# Fitting a Three-Helix Binder to a Charged, Ridged Surface

## The surface under the binder

The target is the TnpV protein from Christensenellaceae, or possibly one domain of it. The binder is a small protein of three helices.

Target sequence: MSRIKINESKIGRYGRMRLVFIKEHRKDLYTELLFSGSLEDYLCELNKEVLDRIWEYTCQIAKEQGIDEELKAHDQMAWVGTMNAIKAQAEEVILNEIIRE

Starting binder sequence: SDRHQRRLPRHLGAGRRTPAARRASIRRFARHFRALLARLRRLRRRLAASSDGSERRELREDIEETEEQIRNLRALLDRLGAEAGVDWRRQ

This is the structural model for those sequences.
Amino acid sequence: MSRIKINESKIGRYGRMRLVFIKEHRKDLYTELLFSGSLEDYLCELNKEVLDRIWEYTCQIAKEQGIDEELKAHDQMAWVGTMNAIKAQAEEVILNEIIRE
Amino acid sequence: SDRHQRRLPRHLGAGRRTPAARRASIRRFARHFRALLARLRRLRRRLAASSDGSERRELREDIEETEEQIRNLRALLDRLGAEAGVDWRRQ
Repeated sequence: MSRIKINESKIGRYGRMRLVFIKEHRKDLYTELLFSGSLEDYLCELNKEVLDRIWEYTCQIAKEQGIDEELKAHDQMAWVGTMNAIKAQAEEVILNEIIRE
Repeated sequence: SDRHQRRLPRHLGAGRRTPAARRASIRRFARHFRALLARLRRLRRRLAASSDGSERRELREDIEETEEQIRNLRALLDRLGAEAGVDWRRQ
């Protein structure tokens, strides 16, 4: 009762990152979510949104760079390396837009 | 366009449209505030009675967390009370 428990597995990686950030830098938001009983649902929804945004941005960048199924079939190692780099770029952008605000 | 706006938590705004809903939220937060004060008193009594180093360390951490929650919830209640024209301490 006096201690609120969050299922850290359920809220996901980005939910956990957001939780750390709002506890330190957005105490107003954290407190309202905690005592309204909405914290876990908020973090779950945010994790899903971040995952969707990363996927969409990765696909957009890949399309703009001409990365397609033909490259994958022709040179799978180059395709994997390029997609991993694009995903990392997309992730950093989305983290700054959503998690660290 | 709608996807770029989905980072905002919409459920926090929906429950604040009516004065009655605002007052209900304030009452709920005020009950939590009083419960935190009671918890803090219990933790302080337990610390005063404890001689186990591991237990004392855990109690000090819990006390610090509870004190922070009290400060944060008081600030929230002061703001919500002012916005609603309600003395939250009387709720």

The binder covers a surface built mostly from target helices. Leu33, Leu34 and Phe35 offer greasy side chains, while Tyr42 adds an aromatic ring. Charges surround them: Lys27, Asp28 and Glu32 on one side, Glu45, Glu49 and Arg53 on another. The target's first residues, Met1 to Lys5, form a loop at the edge, and Glu97 to Glu101 lie near its other end. Binder helix 1 runs along Tyr42 and Glu49; helices 2 and 3 meet around Phe35.

All structures here are modelled, and whether a substitution helps, harms or leaves binding alone was also judged by computation, not measured. Whether any of these designs really binds is unknown. Each variant below is compared with the current lead, at first the starting binder.

## Glu49, Arg53 and the target's Arg3

Consider R6H + R16N. Binder Arg6, in helix 1, forms a salt bridge with target Glu49; binder Arg16, in the loop after it, forms one with target Glu32. Does this variant bind more tightly or more loosely than the current lead?

Neither; it is predicted to bind about as well, so the lead stays. His6 still hydrogen-bonds to Glu49 and packs against it, while Asn16 finds no lasting partner. The pose also shifts. Perhaps the polar contact kept at Glu49 offsets the lost charge pairing.

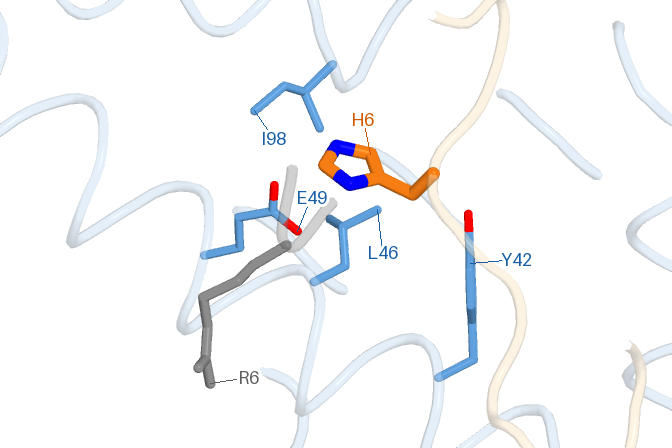
Close-up of R6H, with the old side chain gray, the new one orange and target residues Tyr42, Leu46, Glu49 and Ile98 blue; the old binder is laid onto the new pose. In every panel, a dashed line is a polar contact in that particular model; the discussion ignores those that don't recur across predictions.

Next, H4E + D62E. The backbone of binder His4 hydrogen-bonds to target Arg53, and binder Asp62, in helix 3, makes a salt bridge with target Arg3. Does the variant bind less well than the current lead?

No, it is predicted to bind better, and it becomes the lead. Yet neither new glutamate holds a steady contact with the target in this model, so the contacts do not explain the gain.

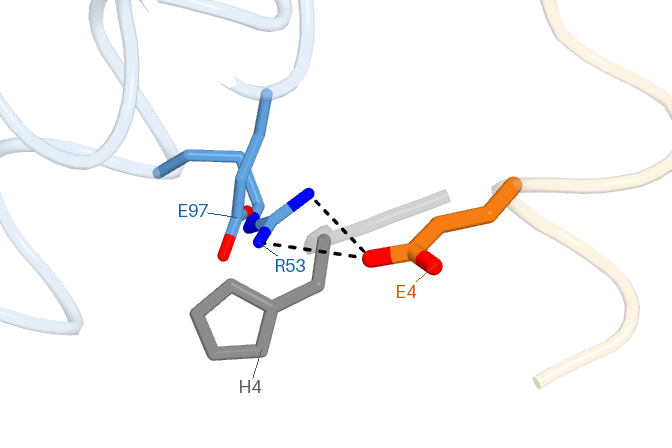
Close-up of H4E, with target residues Arg53 and Glu97 drawn and the old binder laid onto the new pose.

## Ser38, Tyr42 and the Phe35 patch

Take H11L + H32F. Binder His11 packs against target Ser38, Asp41, Tyr42 and Glu45, with a hydrogen bond to Glu45. Binder His32, in helix 2, packs on target Phe35. In which direction does the pair shift affinity?

Downward, by prediction; the lead stays. Leu11 keeps only Tyr42 and Glu45, while Phe32 holds Phe35 and adds Met1. Binder Gln69 loses its packing on Phe35. The contacts are partly lost and partly gained, and do not show which substitution does the harm.

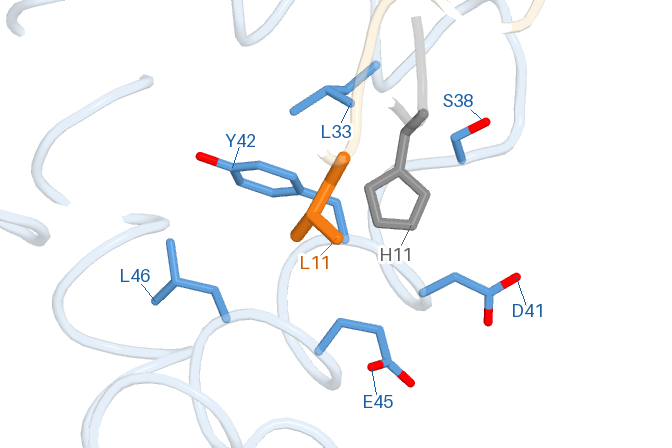
Close-up of H11L, with target residues Leu33, Ser38, Asp41, Tyr42, Glu45 and Leu46 drawn.

Now E4T + H32L. Binder Glu4 has no steady partner on the target, and His32 still packs on target Phe35. Is this pair bad news for binding?

Yes: predicted binding suffers badly, and the lead is kept. The model no longer settles on a trustworthy arrangement, so there are no new contacts to read and no firm reason to give.

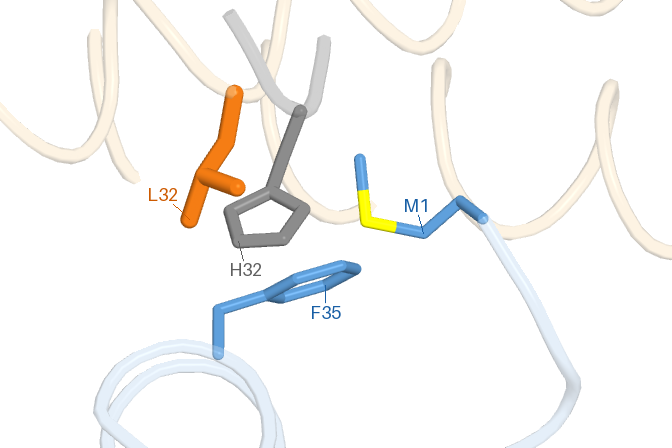
Close-up of H32L, with target residues Met1 and Phe35 drawn.

Position 11 returns in H11S + R39D. His11 makes the contacts described above; binder Arg39, in helix 2, only brushes target Ser2. Claim: this variant is a better binder than the current lead. Agree or disagree?

Agree; it is predicted to bind better and takes over as lead. Ser11 hydrogen-bonds to target Ser38. Asp39 packs on Ser2 and hydrogen-bonds to both that residue and its backbone. As the pose shifts, binder Glu4 gains a salt bridge with target Arg26. An acid at 39 probably suits this polar loop, with target Arg3 nearby, better than another arginine does.

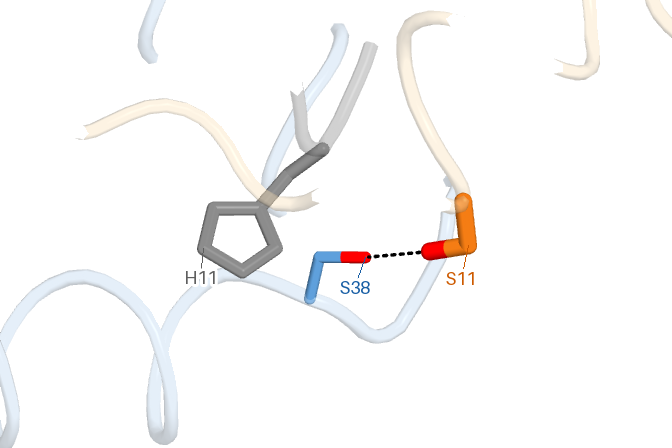
Close-up of H11S, with target residue Ser38 drawn and the old binder laid onto the new pose.

## From Glu49 across to Phe35

Consider R7Q + E65K. Binder Arg7 packs on target Glu49 and Ile98 and forms a salt bridge with Glu49, though it also sits near the like-charged Arg53. Binder Glu65, in helix 3, packs on target Arg3 and pairs with its charge. Is predicted binding tighter or looser than the lead's?

Much looser, so the lead is unchanged. Gln7 holds nothing steadily, and Lys65 now faces target Arg3 with the same charge, a likely source of repulsion. The pose shifts, and binder Glu4 loses its salt bridges with target Arg18 and Arg26.

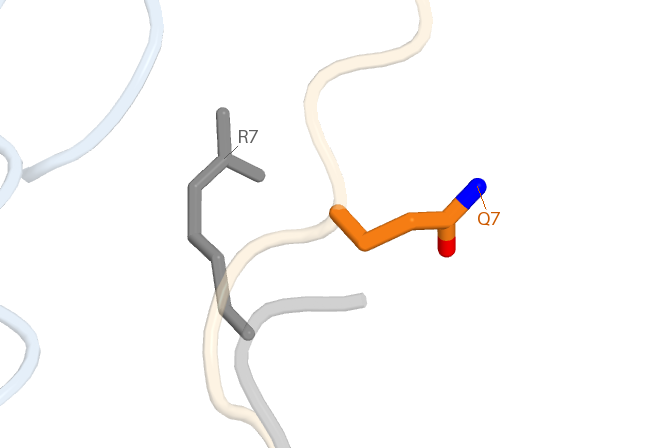
Close-up of R7Q, with the old binder laid onto the new pose and no target residue close enough to be drawn.

What of F29M + T66I? Binder Phe29 packs on target Glu32 and Phe35, and binder Thr66 packs on and hydrogen-bonds to target Arg3. Does the variant bind less well than the current lead?

Yes, far less well by prediction; the lead survives. Met29 keeps Phe35 and reaches Ser36, but Ile66 makes no steady contact. Its side chain cannot hydrogen-bond, which may account for part of the loss. Binder Glu4 also loses target Arg18 as the pose moves.

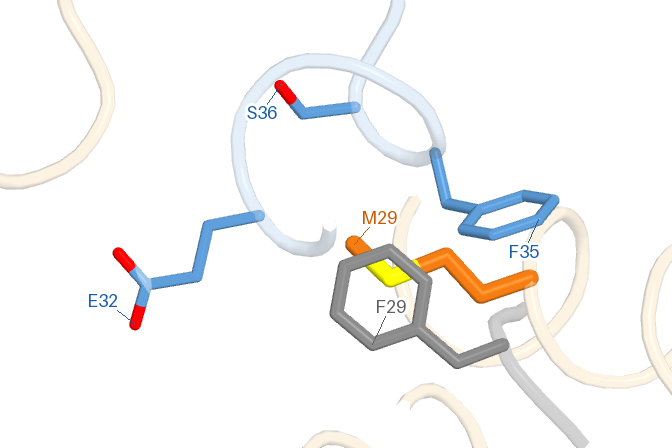
Close-up of F29M, with target residues Glu32, Phe35 and Ser36 drawn.

The next variant is R7Y + D39S. Arg7 has its salt bridge with target Glu49 and its packing on Ile98; Asp39 has its hydrogen bonds to target Ser2. Predict the direction of the shift in affinity.

Downward; affinity is expected to drop, and the lead remains. Tyr7 retains only Ile98, and Ser39 holds nothing steadily. Binder Arg3 does gain a salt bridge with target Glu101, but that evidently does not compensate. Uncharged tyrosine cannot replace arginine's charge pairing with Glu49, a plausible part of the cost.

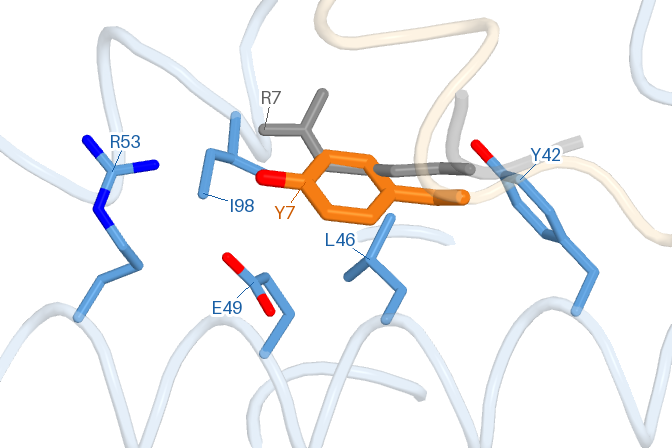
Close-up of R7Y, with target residues Tyr42, Leu46, Glu49, Arg53 and Ile98 drawn.

Then L36D + L73H. Binder Leu36 packs on target Ser2, Arg3 and Phe35; binder Leu73 packs on target Thr31 and Phe35. Is this bad news for binding?

Yes, very bad news in the prediction, and the lead stands. No dependable pose emerges, so the new contacts are unknown. Putting an acid and a polar ring where two leucines met Phe35 probably costs greasy packing.

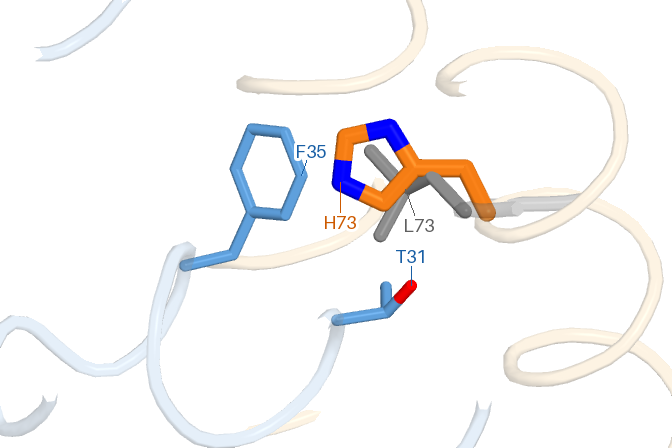
Close-up of L73H, with target residues Thr31 and Phe35 drawn.

## Lys27 and Asp28

Helix 3 also passes a charged stretch of the target. In N72D + R79K, binder Asn72 starts out packed on target Thr31, while Arg79 scarcely reaches target Asp28 and Glu32. Claim: the variant outbinds the current lead. Agree or disagree?

Agree; binding is predicted to improve, and this is the new lead. Asp72 keeps Thr31 and adds a salt bridge with target Lys27, while Lys79 forms one with Asp28. Matching opposite charges is the likely benefit. With the pose shifted, binder His32 also hydrogen-bonds to the backbone of target Ser2, though binder Glu4 loses its pairings with Arg18 and Arg26.

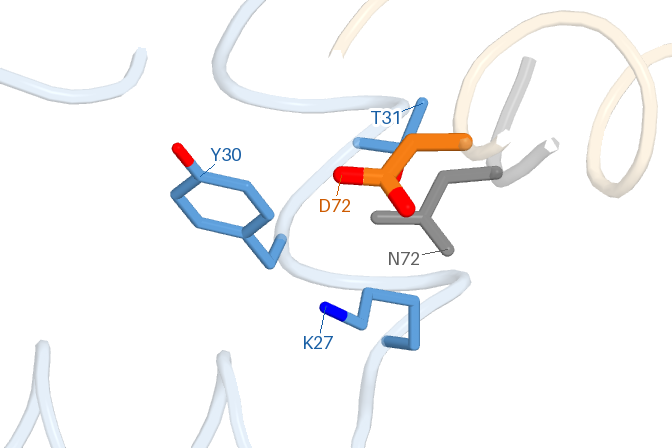
Close-up of N72D, with target residues Lys27, Tyr30 and Thr31 drawn.

## Leu29, Ser38 and the loop after helix 1

Try S11H + E62D. In the present pose binder Ser11 only grazes target Leu29, and binder Glu62 packs on target Arg3 and forms a salt bridge with it. Tighter or looser than the lead?

Neither; the modelled affinity is about equal, and the lead is retained. His11 packs on Leu29. Asp62 keeps the salt bridge and adds a backbone hydrogen bond to Arg3. Both acids carry the same charge, which may be why the exchange is tolerated.

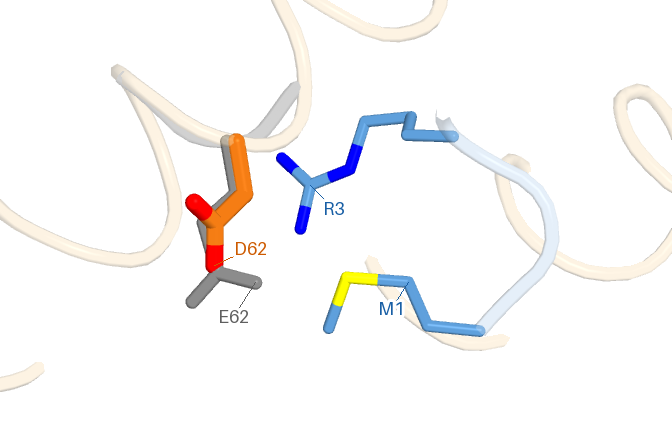
Close-up of E62D, with target residues Met1 and Arg3 drawn.

Now S11V + R16W. Ser11 grazes Leu29 as before, and binder Arg16 has no steady contact. Does the variant bind less well than the current lead?

No, it is predicted to bind better, and it is carried forward. Val11 packs on target Ser38, Asp41 and Tyr42, and its backbone hydrogen-bonds to Ser38. Trp16 barely meets Glu32. In the shifted pose, binder Ser1 hydrogen-bonds to target Glu101. Valine's nonpolar surface may suit Tyr42, though the pair was not separated.

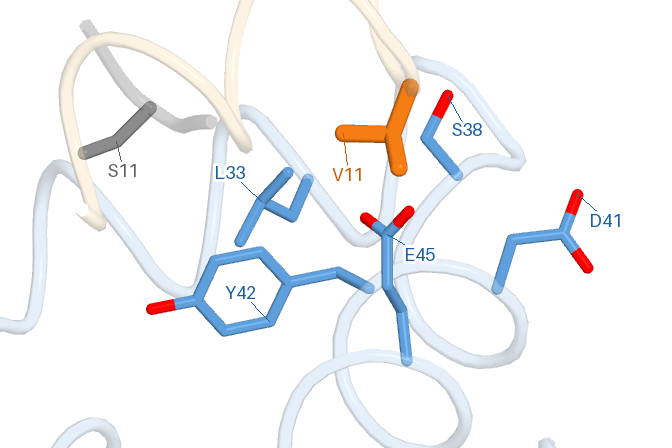
Close-up of S11V, with target residues Leu33, Ser38, Asp41, Tyr42 and Glu45 drawn and the old binder laid onto the new pose.

## The target's first residues and its far end

Consider H32Y + A35T. His32 hydrogen-bonds to the backbone of target Ser2 and packs on Ile4 and Phe35; binder Ala35 merely skims Ser2. Which way does affinity move?

Downward, according to the prediction, leaving the lead in place. Tyr32 keeps all of those contacts and adds packing on Ser2, and Thr35 still only skims it. Binder Leu36 loses its packing on target Arg3, but the contacts do not clearly explain the drop.

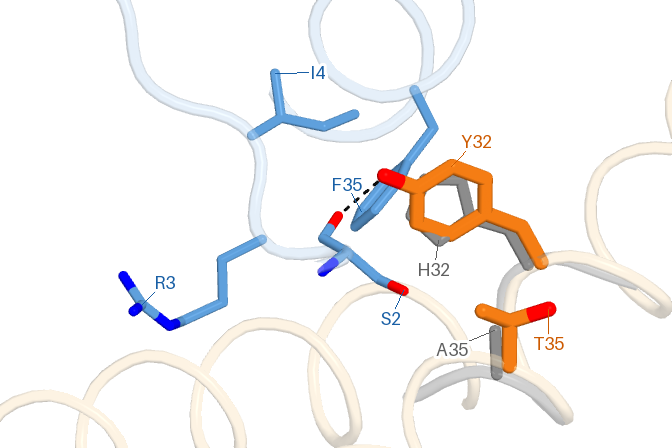
Close-up of H32Y and A35T, with target residues Ser2, Arg3, Ile4 and Phe35 drawn.

In E4N + D39Y, binder Glu4 begins with a salt bridge to target Arg18 and a hydrogen bond to Tyr42, despite lying near the like-charged Glu101. Asp39 hydrogen-bonds to Ser2 and its backbone. Is the change bad news?

Yes; predicted binding falls sharply, and the lead holds. Asn4 loses every steady contact, while Tyr39 packs on target Met1, Ser2 and Arg3. Binder Ser1 also lets go of Glu101. Asparagine has no charge to pair with Arg18, which likely contributes.

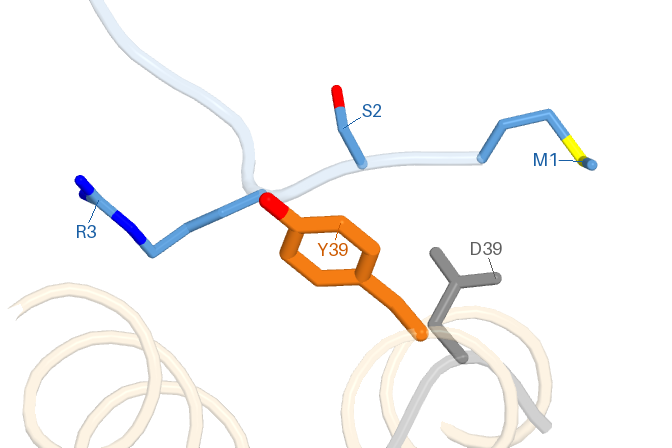
Close-up of D39Y, with target residues Met1, Ser2 and Arg3 drawn.

Next, V11F + A35I. Val11 packs on target Ser38, Asp41 and Tyr42 with its backbone bonded to Ser38, and Ala35 skims Ser2. Claim: this is a better binder than the current lead. Agree or disagree?

Disagree; it is predicted to be about equal, and the lead does not change. Phe11 keeps the backbone hydrogen bond and packs on Asp41, Tyr42 and Glu45. Ile35 adds no firm contact. Both side chains at 11 are nonpolar, which may explain the small effect.

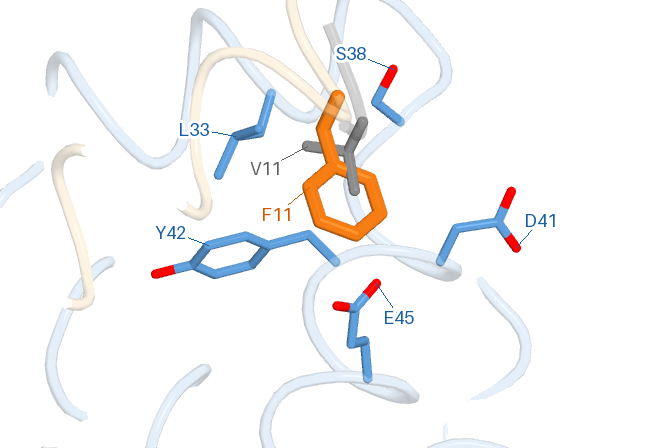
Close-up of V11F, with target residues Leu33, Ser38, Asp41, Tyr42 and Glu45 drawn.

What about E4I + T66E? Glu4 has the Arg18 and Tyr42 contacts just described, and Thr66 packs on and hydrogen-bonds to target Arg3. Tighter or looser?

Looser, by prediction, so the lead stays. Ile4 only grazes target Arg53. Glu66 does form a salt bridge with target Arg3, but this does not rescue the variant. Isoleucine cannot pair with Arg18's charge, a likely part of the loss.

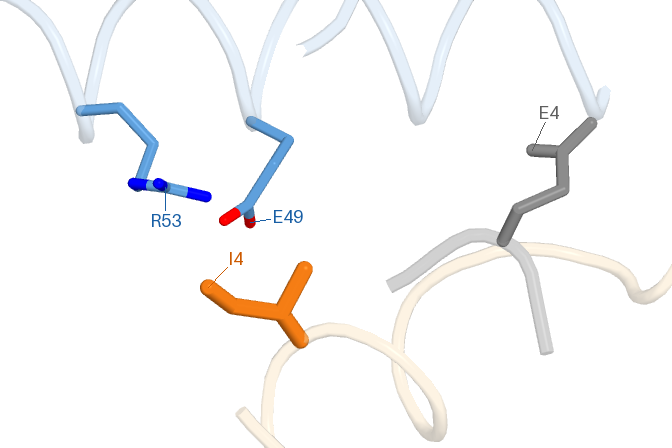
Close-up of E4I, with target residues Glu49 and Arg53 drawn and the old binder laid onto the new pose.

Finally, R3Q + Q69V. Binder Arg3 packs on target Glu49, Arg53 and Ile98 and forms a salt bridge with Glu49. Binder Gln69 packs on target Arg3 and Phe35 and hydrogen-bonds to the backbone of Ile4. Does the variant bind less well than the lead?

Yes, far less well in the prediction, and it is not carried forward. Gln3 keeps only its packing on Glu49, and Val69 only that on Phe35. Binder His32 loses its contacts with Ser2 and Ile4. Lost charge pairing at 3 and lost hydrogen bonding at 69 are both plausible causes.

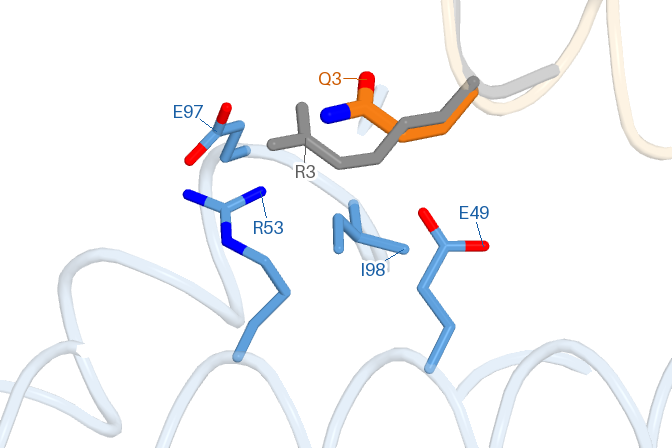
Close-up of R3Q, with target residues Glu49, Arg53, Glu97 and Ile98 drawn.

## The finished interface

The overall best is the lead set by S11V + R16W. It is predicted to bind far better than the starting binder, from which it differs by H4E, H11V, R16W, R39D, D62E, N72D and R79K.

Final binder sequence: SDREQRRLPRVLGAGWRTPAARRASIRRFARHFRALLADLRRLRRRLAASSDGSERRELREEIEETEEQIRDLRALLDKLGAEAGVDWRRQ

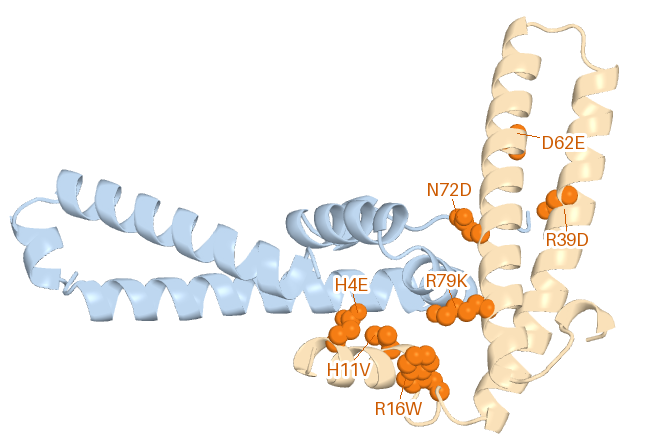
The whole final complex, with the target pale blue, the binder pale orange and the side chains that differ from the start shown as orange spheres.

## What this target wants from a binder

The predictions favor a greasy center with matched charges around it. Near target Phe35, binder Phe29, Leu36 and Leu73 supply the packing, and polar or charged replacements for the two leucines look risky.

In helix 1, arginines at 3 and 7 suit Glu49, while glutamate at 4 suits Arg18 and Tyr42. Uncharged replacements at all three fare worse, though always alongside another substitution. Position 11 is more forgiving: valine is favored and phenylalanine looks equivalent, but the leucine variant, changed at 32 as well, falls behind.

Around the target's opening loop, the predictions favor aspartate at 39 for Ser2, histidine at 32, and acids at 62 and 65 facing Arg3. Thr66 and Gln69 add hydrogen bonds there. Avoid placing a positive charge at 65. Phenylalanine, leucine and tyrosine at 32 all appear in weaker variants, but never alone, so that preference is tentative.

In helix 3, aspartate at 72 and lysine at 79 answer Lys27 and Asp28. The value of tryptophan at 16 remains open, since it hardly touches the target. The broad lesson is to match charge to charge at the rim, keep the center greasy, and remember that a new contact does not guarantee a better predicted binder.